# A nanobody against a Helicobacter copper iron binding protein

The surface this nanobody covers is a patch of loops, flanked by strands on one side and helical residues on the other. It belongs to a copper iron binding protein from Helicobacter cetorum, and it mixes exposed hydrophobic side chains with charged ones.

Target sequence: MKASFFVPTITSGSCIERLESYIGDLDGVSHVDVSVAKKKVLVKFSSATSTKAIVEAIRDAGYEAMFNAEEDF

Starting nanobody: QVQLVESGGGLVQAGGSLRLSCAASGRTFSINLMGWFRQAPGKEREFVAAIKWRGGSTYYADSVKGRFTISRDNAKNTVYLQMNSLKPEDTAVYYCAAEVVDYTGGGKDYVTYWGQGTQVTVSS

Predicted structure:
């Protein structure tokens, strides 16, 4: 499964490692792609986690998140 | 529940201005962040601007900085996007979105609500 999240409060590349660590620590997450320029995080994951858990991880890292339900690949 | 209604879209000449509005209704006291996004045909939805509901901090995509201004009216639960110096590449459906805290699941849940979108067309 893939999901994307807008993270408008990303300000610099220093955010990448923290976001990758928090999201990547969730069981079932296989890939995290952070775009500072697009203020966007793409996550590949299994049914072992959920978009709700991913949003919580982004917020635990100190950022705001808006789930992009309309973007589908 | 939060409902979002966008308005103010339309056709405008390049170099012109347009003001979008997004009215929030329902359980609006739980809104944390509101913003604007856009999607052109065949392209990914992209971030445009956001404003924190408390404190009023604003965030902009690089492509719109200096041309677009997000603001809010607390009394009306409404956010605005003032779009100046419009370019044909700004043509898109513009969506309002809100991140809210939802307590109905027995804890804190952060849920994103999306509006239906309003078309902005910038002709050369």
């Amino acid at each position: 499964m893939k999901a994307s999240f807008f993270v408008p409060t990303i300000t610099s590349g220093s955010c990448i490692e923290r976001l990758e660590s928090y999201i990547g620590d969730l069981d079932g997450v296989s890939h995290v792609d952070v775009s500072v320029a697009k203020k966007k995080v793409l996550v590949k994951f299994s049914s072992a986690t959920s978009t709700k858990a991913i949003v919580e991880a982004i917020r635990d890292a100190g950022y705001e998140a808006m789930f992009n339900a309309e973007e589908d690949f | 529940q939060v409902q979002l209604v966008e308005s103010g879209g339309g056709l405008v000449q390049a170099g012109g201005s347009l003001r979008l509005s997004c009215a929030a209704s329902g359980r609006t006291f739980s809104i944390n962040l509101m913003g604007w996004f856009r999607q052109a045909p065949g392209k990914e939805r992209e971030f445009v601007a956001a404003i924190k509901w408390r404190g009023g901090s604003t965030y902009y995509a690089d492509s719109v900085k200096g041309r677009f201004t997000i603001s809010r009216d607390n009394a009306k639960n409404t956010v605005y996007l003032q779009m100046n110096s419009l370019k044909p590449e700004d043509t898109a459906v513009y969506y309002c979105a809100a991140e809210v805290v939802d307590y109905t699941g027995g804890g804190k849940d952060y849920v994103t609500y999306w509006g239906q979108g309003t078309q902005v067309t910038v002709s050369s």

Every structure and binding verdict here comes from computation, with no experiment behind it. Residues are numbered sequentially along each chain, not by an antibody scheme. Each variant is made from, and compared with, the working design, meaning the best so far. Mutations are always in the binder.

## CDR2 and the middle of the interface

The first variant, S57D, changes a CDR2 serine that has no lasting contact with the target. It is far superior by the score and becomes the working design. The aspartate makes no steady contact either, while binder N32 and K52 loosen their hold on target E64. The contacts do not explain the gain.

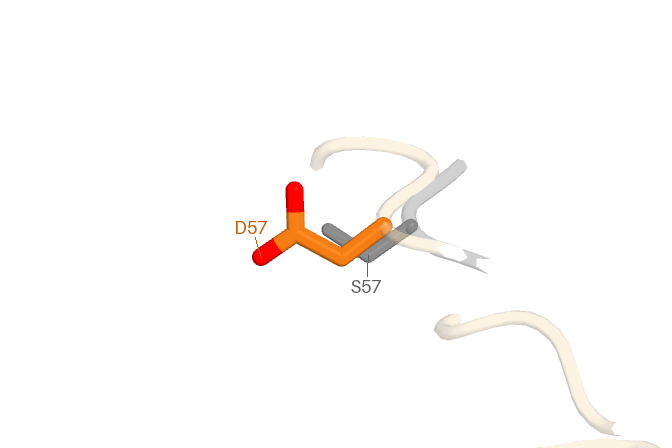
Close-up of S57D, with the old side chain gray and the new one orange; target residues, blue in these views, are too distant to appear. Dashes in these pictures mark polar contacts in a single prediction; a bond that most other predictions lack is treated as absent in the text.

E99D and T104V come next, both in CDR3. E99 forms a salt bridge with target R59, lies against E64 and M66, and hydrogen bonds to the A65 backbone, while T104 is free of the target. The calculation strongly disfavors the pair. D99 keeps the salt bridge but loses the backbone bond and sits near the like charge of target E64, so a shorter acid may fit poorly here. V104 stays out of contact.

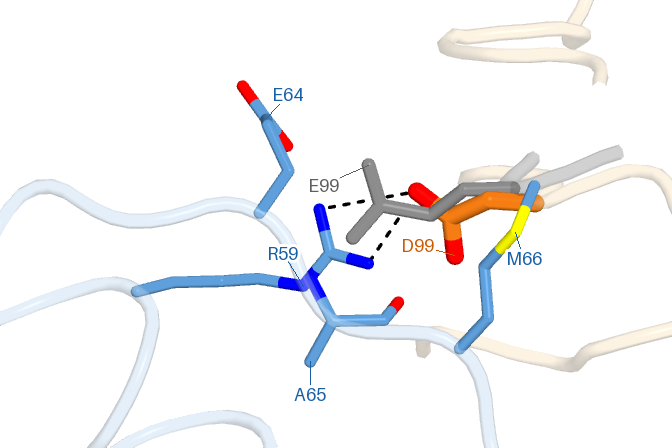
E99D beside target R59, E64, A65 and M66.

Another variant combines L33I, K52R and Y59D. Binder L33 rests on target P8, E64 and M66, binder K52 grazes T9 and E64, and Y59 covers P8 and T9. The combination is predicted to impair binding severely. No reliable pose emerges, so any explanation is tentative, but trading a ring for a small acid could leave target P8 poorly covered.

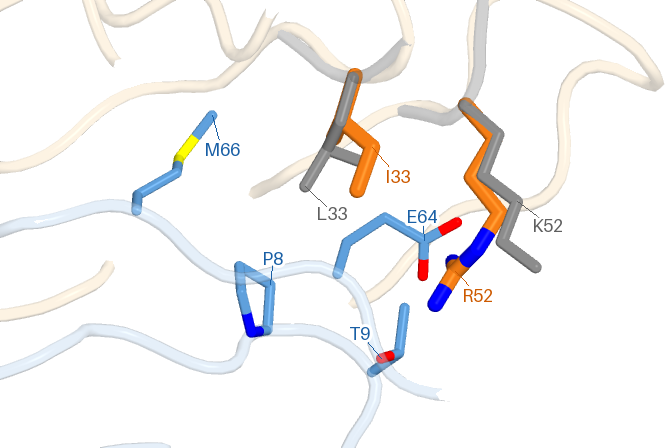
L33I and K52R near target P8, T9, E64 and M66, with the variant laid onto the earlier pose.

## CDR3 along the target's helix and loop

Y110F and T112A each remove a hydroxyl. Y110 leans on target R59, and T112 touches M66 while hydrogen bonding to the F67 backbone. This variant underperforms in silico. F110 still meets R59, but A112 loses both of the threonine's interactions, a plausible cost, though contacts also shift elsewhere.

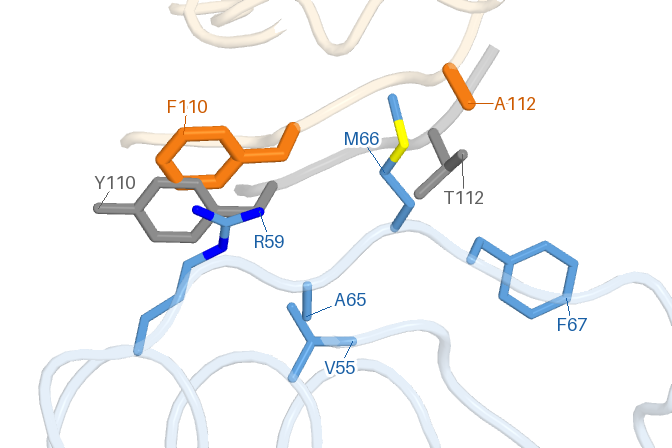
T112A and Y110F with target V55, R59, A65, M66 and F67.

L33I and E99D return alongside G35D. All three original residues meet target M66, G35 only faintly, and L33 and E99 also share E64. The result is far inferior by the score. The complex cannot be modelled with confidence; one possibility is that a new charge beside the greasy methionine is hard to accommodate.

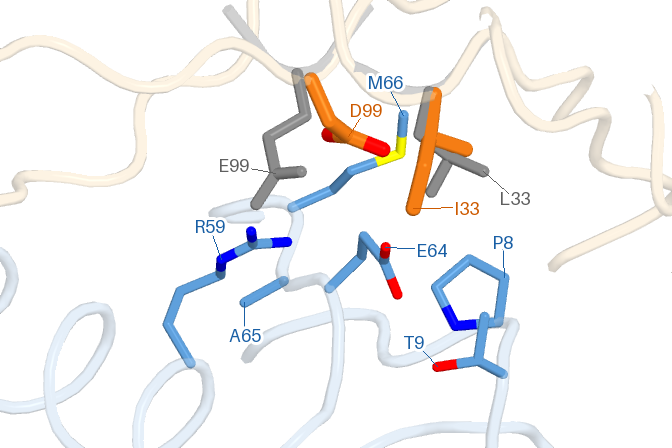
E99D and L33I near target P8, R59, E64 and M66, with the variant laid onto the earlier pose.

E99V with Y110L replaces the binder's salt bridge to target R59 and the ring lying against that same arginine. The pair is predicted to destabilize the complex greatly. V99 retains only M66, and L110 touches V55 and R59. Leucine may be a poor substitute for a flat ring against arginine, but the two effects cannot be separated.

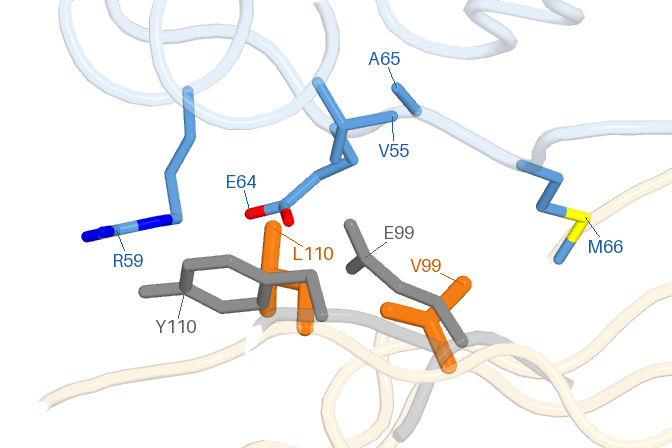
E99V and Y110L with target V55, R59, E64, A65 and M66.

In A97Q with Y110D, the outgoing alanine sits against target M66 and the tyrosine against R59. The calculation disfavors this by a wide margin. It yields no trustworthy pose, though both mutations put polar groups where nonpolar surface presumably served well.

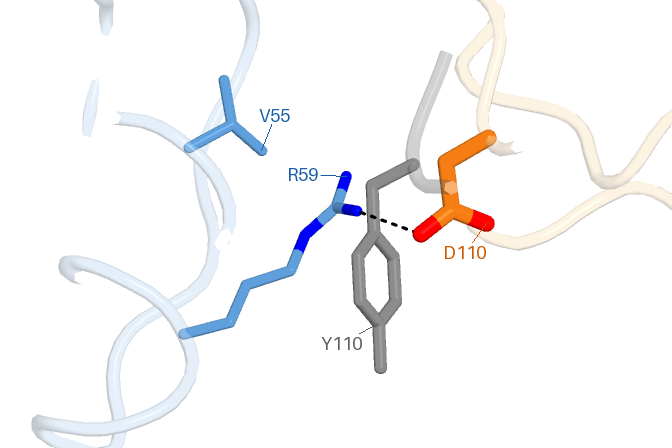
Y110D beside target V55 and R59.

## Around target M66

L33F and E99L alter two binder residues that share target E64 and M66, with L33 also reaching P8 and E99 reaching R59 and A65. The variant is inferior by the score. F33 meets T9 and E64 but leaves P8 and M66, and L99 holds only M66. Binder A97 also loses M66, suggesting a disturbed fit around the methionine.

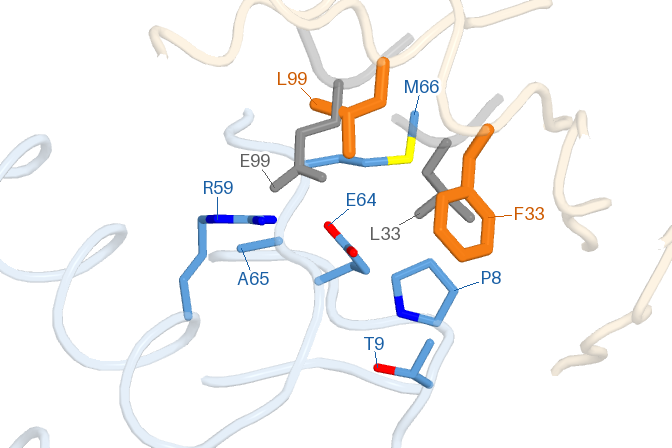
E99L and L33F with target P8, T9, R59, E64 and M66.

Y59Q, E99W and T112L change the binder's cover for target P8 and T9, its bridge to R59, and its bond to the F67 backbone. Together they underperform badly in silico. The modelled placement is too uncertain to read, but tryptophan and leucine may crowd target M66, and leucine lacks a hydroxyl to offer the backbone.

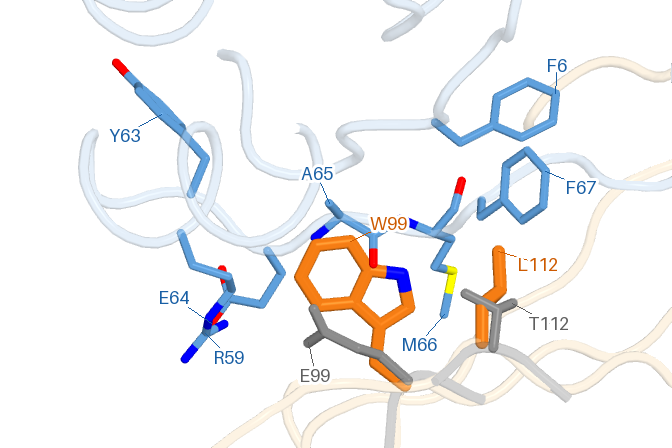
E99W and T112L near target F6, R59, M66 and F67, with the variant laid onto the earlier pose.

L33F on its own tests the leucine that spans target P8, E64 and M66. It is predicted to impair binding. The ring keeps E64 and M66 but misses P8, while binder A97 and R45 lose contacts, as they did in the earlier F33 variant. Phenylalanine is probably too bulky to let its neighbors settle.

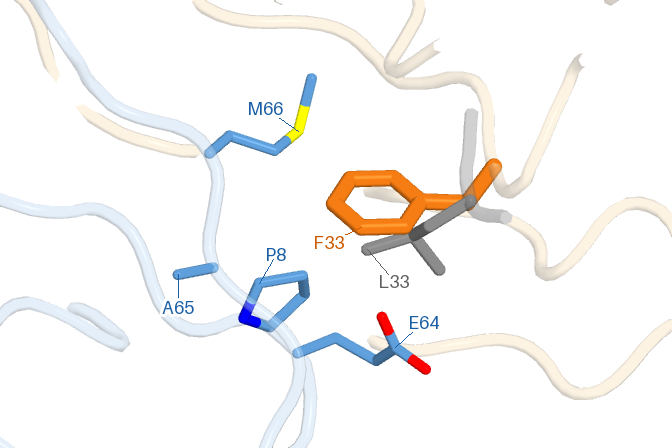
L33F with target P8, E64, A65 and M66.

E99P, T104V and V111N arrive together. E99 has its links to target R59, E64, A65 and M66, whereas T104 and V111 have no regular partner. The calculation favors this trio, and all three mutations enter the working design. P99 touches only M66 and N111 brushes target K52, while binder V101 now meets R59 and N32 meets E64. The salt bridge is evidently dispensable in this setting. Proline may shape CDR3 helpfully, although no variant isolates its effect.

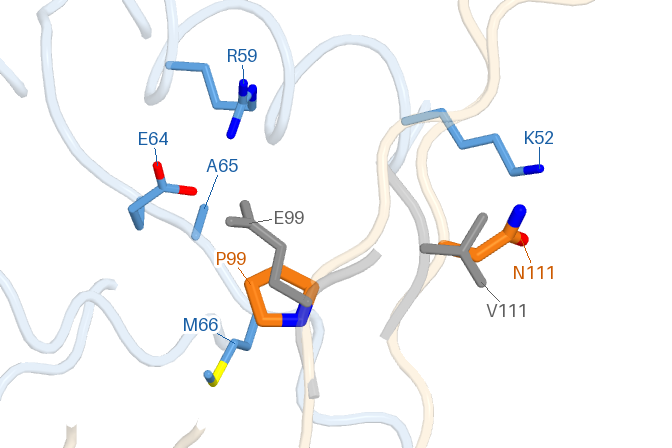
E99P and V111N with target K52, R59, E64, A65 and M66.

## CDR1 and the helical side

F29S and N32T both lie in CDR1, where F29 stays clear of the target and N32 rests against target E64. The pair outperforms the working design in silico and is carried forward. T32 hydrogen bonds to E64, and S29 remains out of contact. A hydroxyl suits a carboxylate partner, but the credit may be shared.

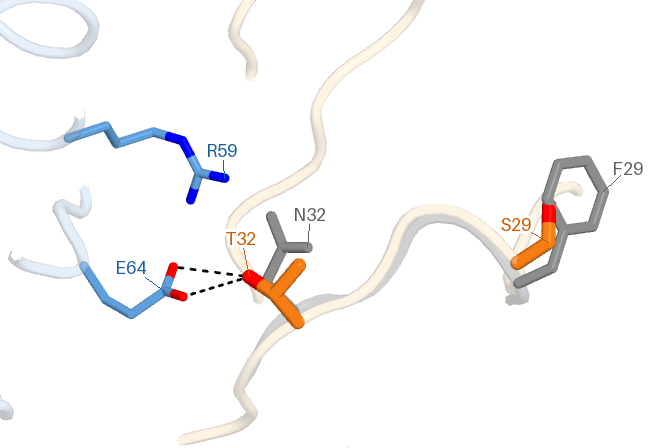
N32T and F29S with target R59 and E64.

Next are Y110F and T112N. By now Y110 lies along target V55, E56 and R59 and hydrogen bonds to E56, while T112 still holds M66 and the F67 backbone. A large loss of binding is predicted. N112 preserves the threonine's contacts and F110 adds target K52, but the bond to E56 disappears, as does binder W114's bond to F67. Those missing hydrogen bonds may account for the drop.

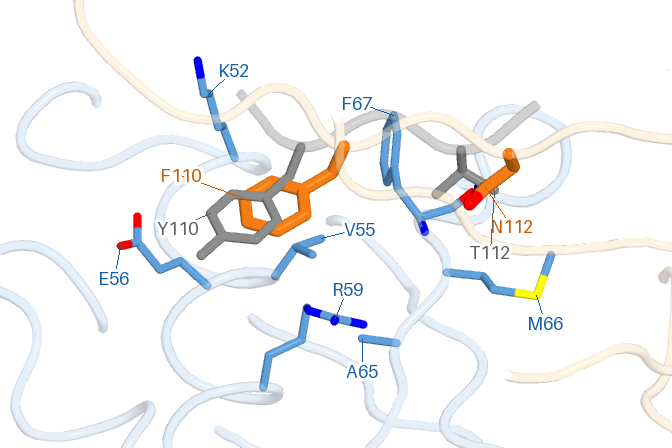
Y110F and T112N with target K52, V55, E56, R59, M66 and F67.

G35M, V101E and Y110R replace a glycine skimming target M66, a valine against R59 and the tyrosine along the helix. This set is strongly disfavored by the calculation. No dependable binding geometry is found. Methionine may lack room, and arginine brings positive charge toward target K52 and R59.

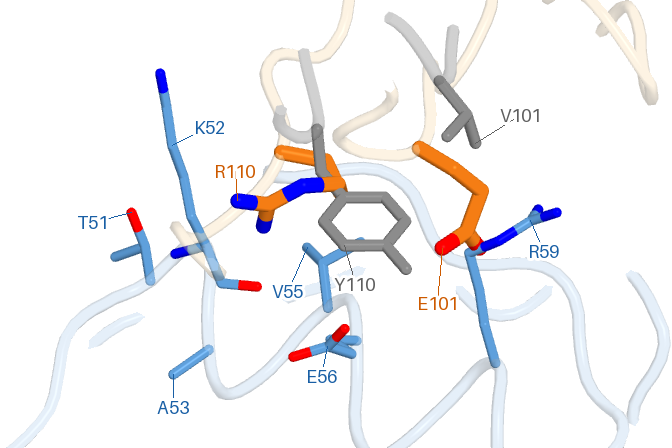
Y110R and V101E near target K52, V55, E56 and R59, with the variant laid onto the earlier pose.

Y110R appears again with T32S and A98Y. T32 bonds to target E64, A98 lightly touches M66, and Y110 covers the helix. The variant is far inferior by the score. S32 and Y98 keep similar contacts, but the binder shifts, R110 has no stable partner and V101 leaves target R59. The grip on the helix seems to depend on the tyrosine, though the bulk of Y98 could contribute.

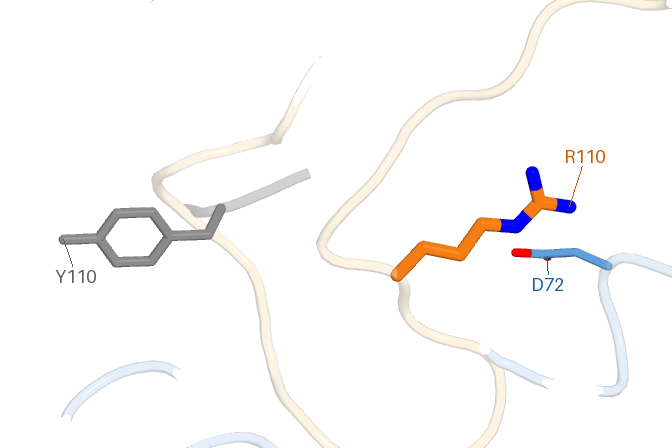
Y110R near target D72, with the old binder laid onto the new pose.

## The P8 loop and the R59 region

A50V, Y59N and P99Y involve binder residues resting on target P8 (A50), on P8, T9 and T11 (Y59), and on M66 (P99). They are predicted to destabilize the complex sharply. Without a credible pose the cause is open, but asparagine offers the target loop much less surface than tyrosine, and the other two mutations add bulk.

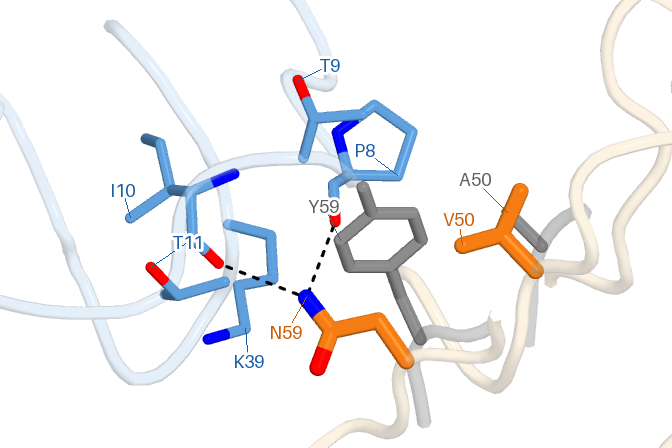
Y59N and A50V with target P8, T9, I10, T11 and K39.

V101W alone enlarges the valine that sits against target R59. It underperforms heavily in silico. Tryptophan still touches R59 and gains no other partner, so the contacts leave the loss unexplained, although the large ring might strain the loop.

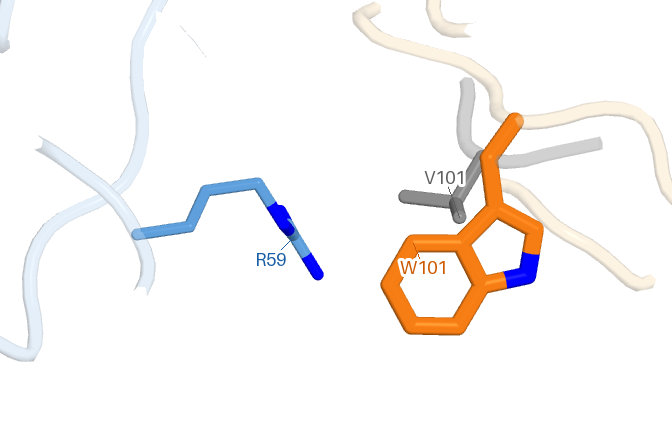
V101W beside target R59.

A97F and Y110K change an alanine at the fringe of target M66 and the tyrosine spanning V55, E56 and R59. The calculation comes out strongly against them. The binder's position is left unresolved; crowding near M66 and a lysine facing the helix's basic residues are both plausible causes.

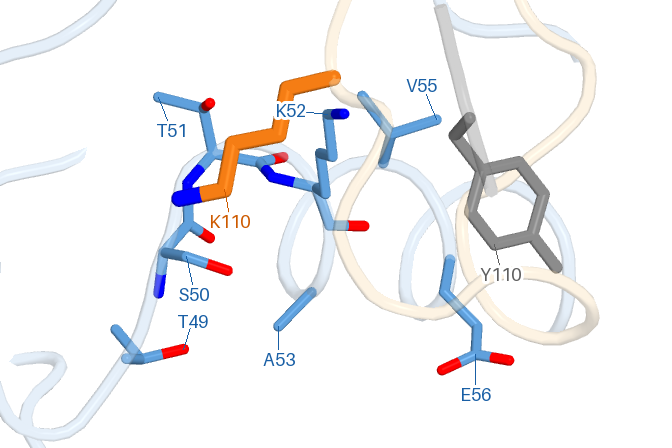
Y110K near target K52, V55 and E56, with the variant laid onto the earlier pose.

## What this target wants

The best design carries F29S, N32T, S57D, E99P, T104V and V111N. It is far superior to the start by the score, and its predicted interface is moderately confident.

Final sequence: QVQLVESGGGLVQAGGSLRLSCAASGRTSSITLMGWFRQAPGKEREFVAAIKWRGGDTYYADSVKGRFTISRDNAKNTVYLQMNSLKPEDTAVYYCAAPVVDYVGGGKDYNTYWGQGTQVTVSS

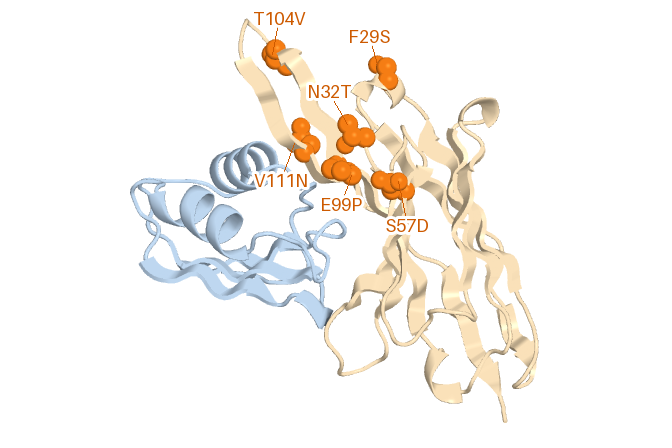
The final complex, with the target pale blue, the binder pale orange and the side chains that differ from the start as orange spheres.

The predictions favor a close, mostly nonpolar fit around target F6, P8 and M66. Binder L33, A50, Y59 and P99 supply it together with framework F37, F47 and W114, although the framework trio is never varied. On the helix, they favor a compact valine at binder position 101 and a tyrosine at 110, whose ring covers target V55 and R59 while its hydroxyl reaches E56. Every variant replacing Y110 fares worse, though always with other mutations present.

Polar contacts ring this core. Binder T32 bonds to target E64, and T112 and W114 bond to the F67 backbone. The untested binder residues E44 and D109 pair with target K40 and K52. Aspartate at binder position 57 is also favored, despite having no steady contact.

The calculations most directly discourage large aromatics at binder positions 33 and 101. With less certainty, because the mutations come in groups, they also discourage charge at 110, loss of the ring at 59, and extra bulk or charge at 35 and 97 beside target M66.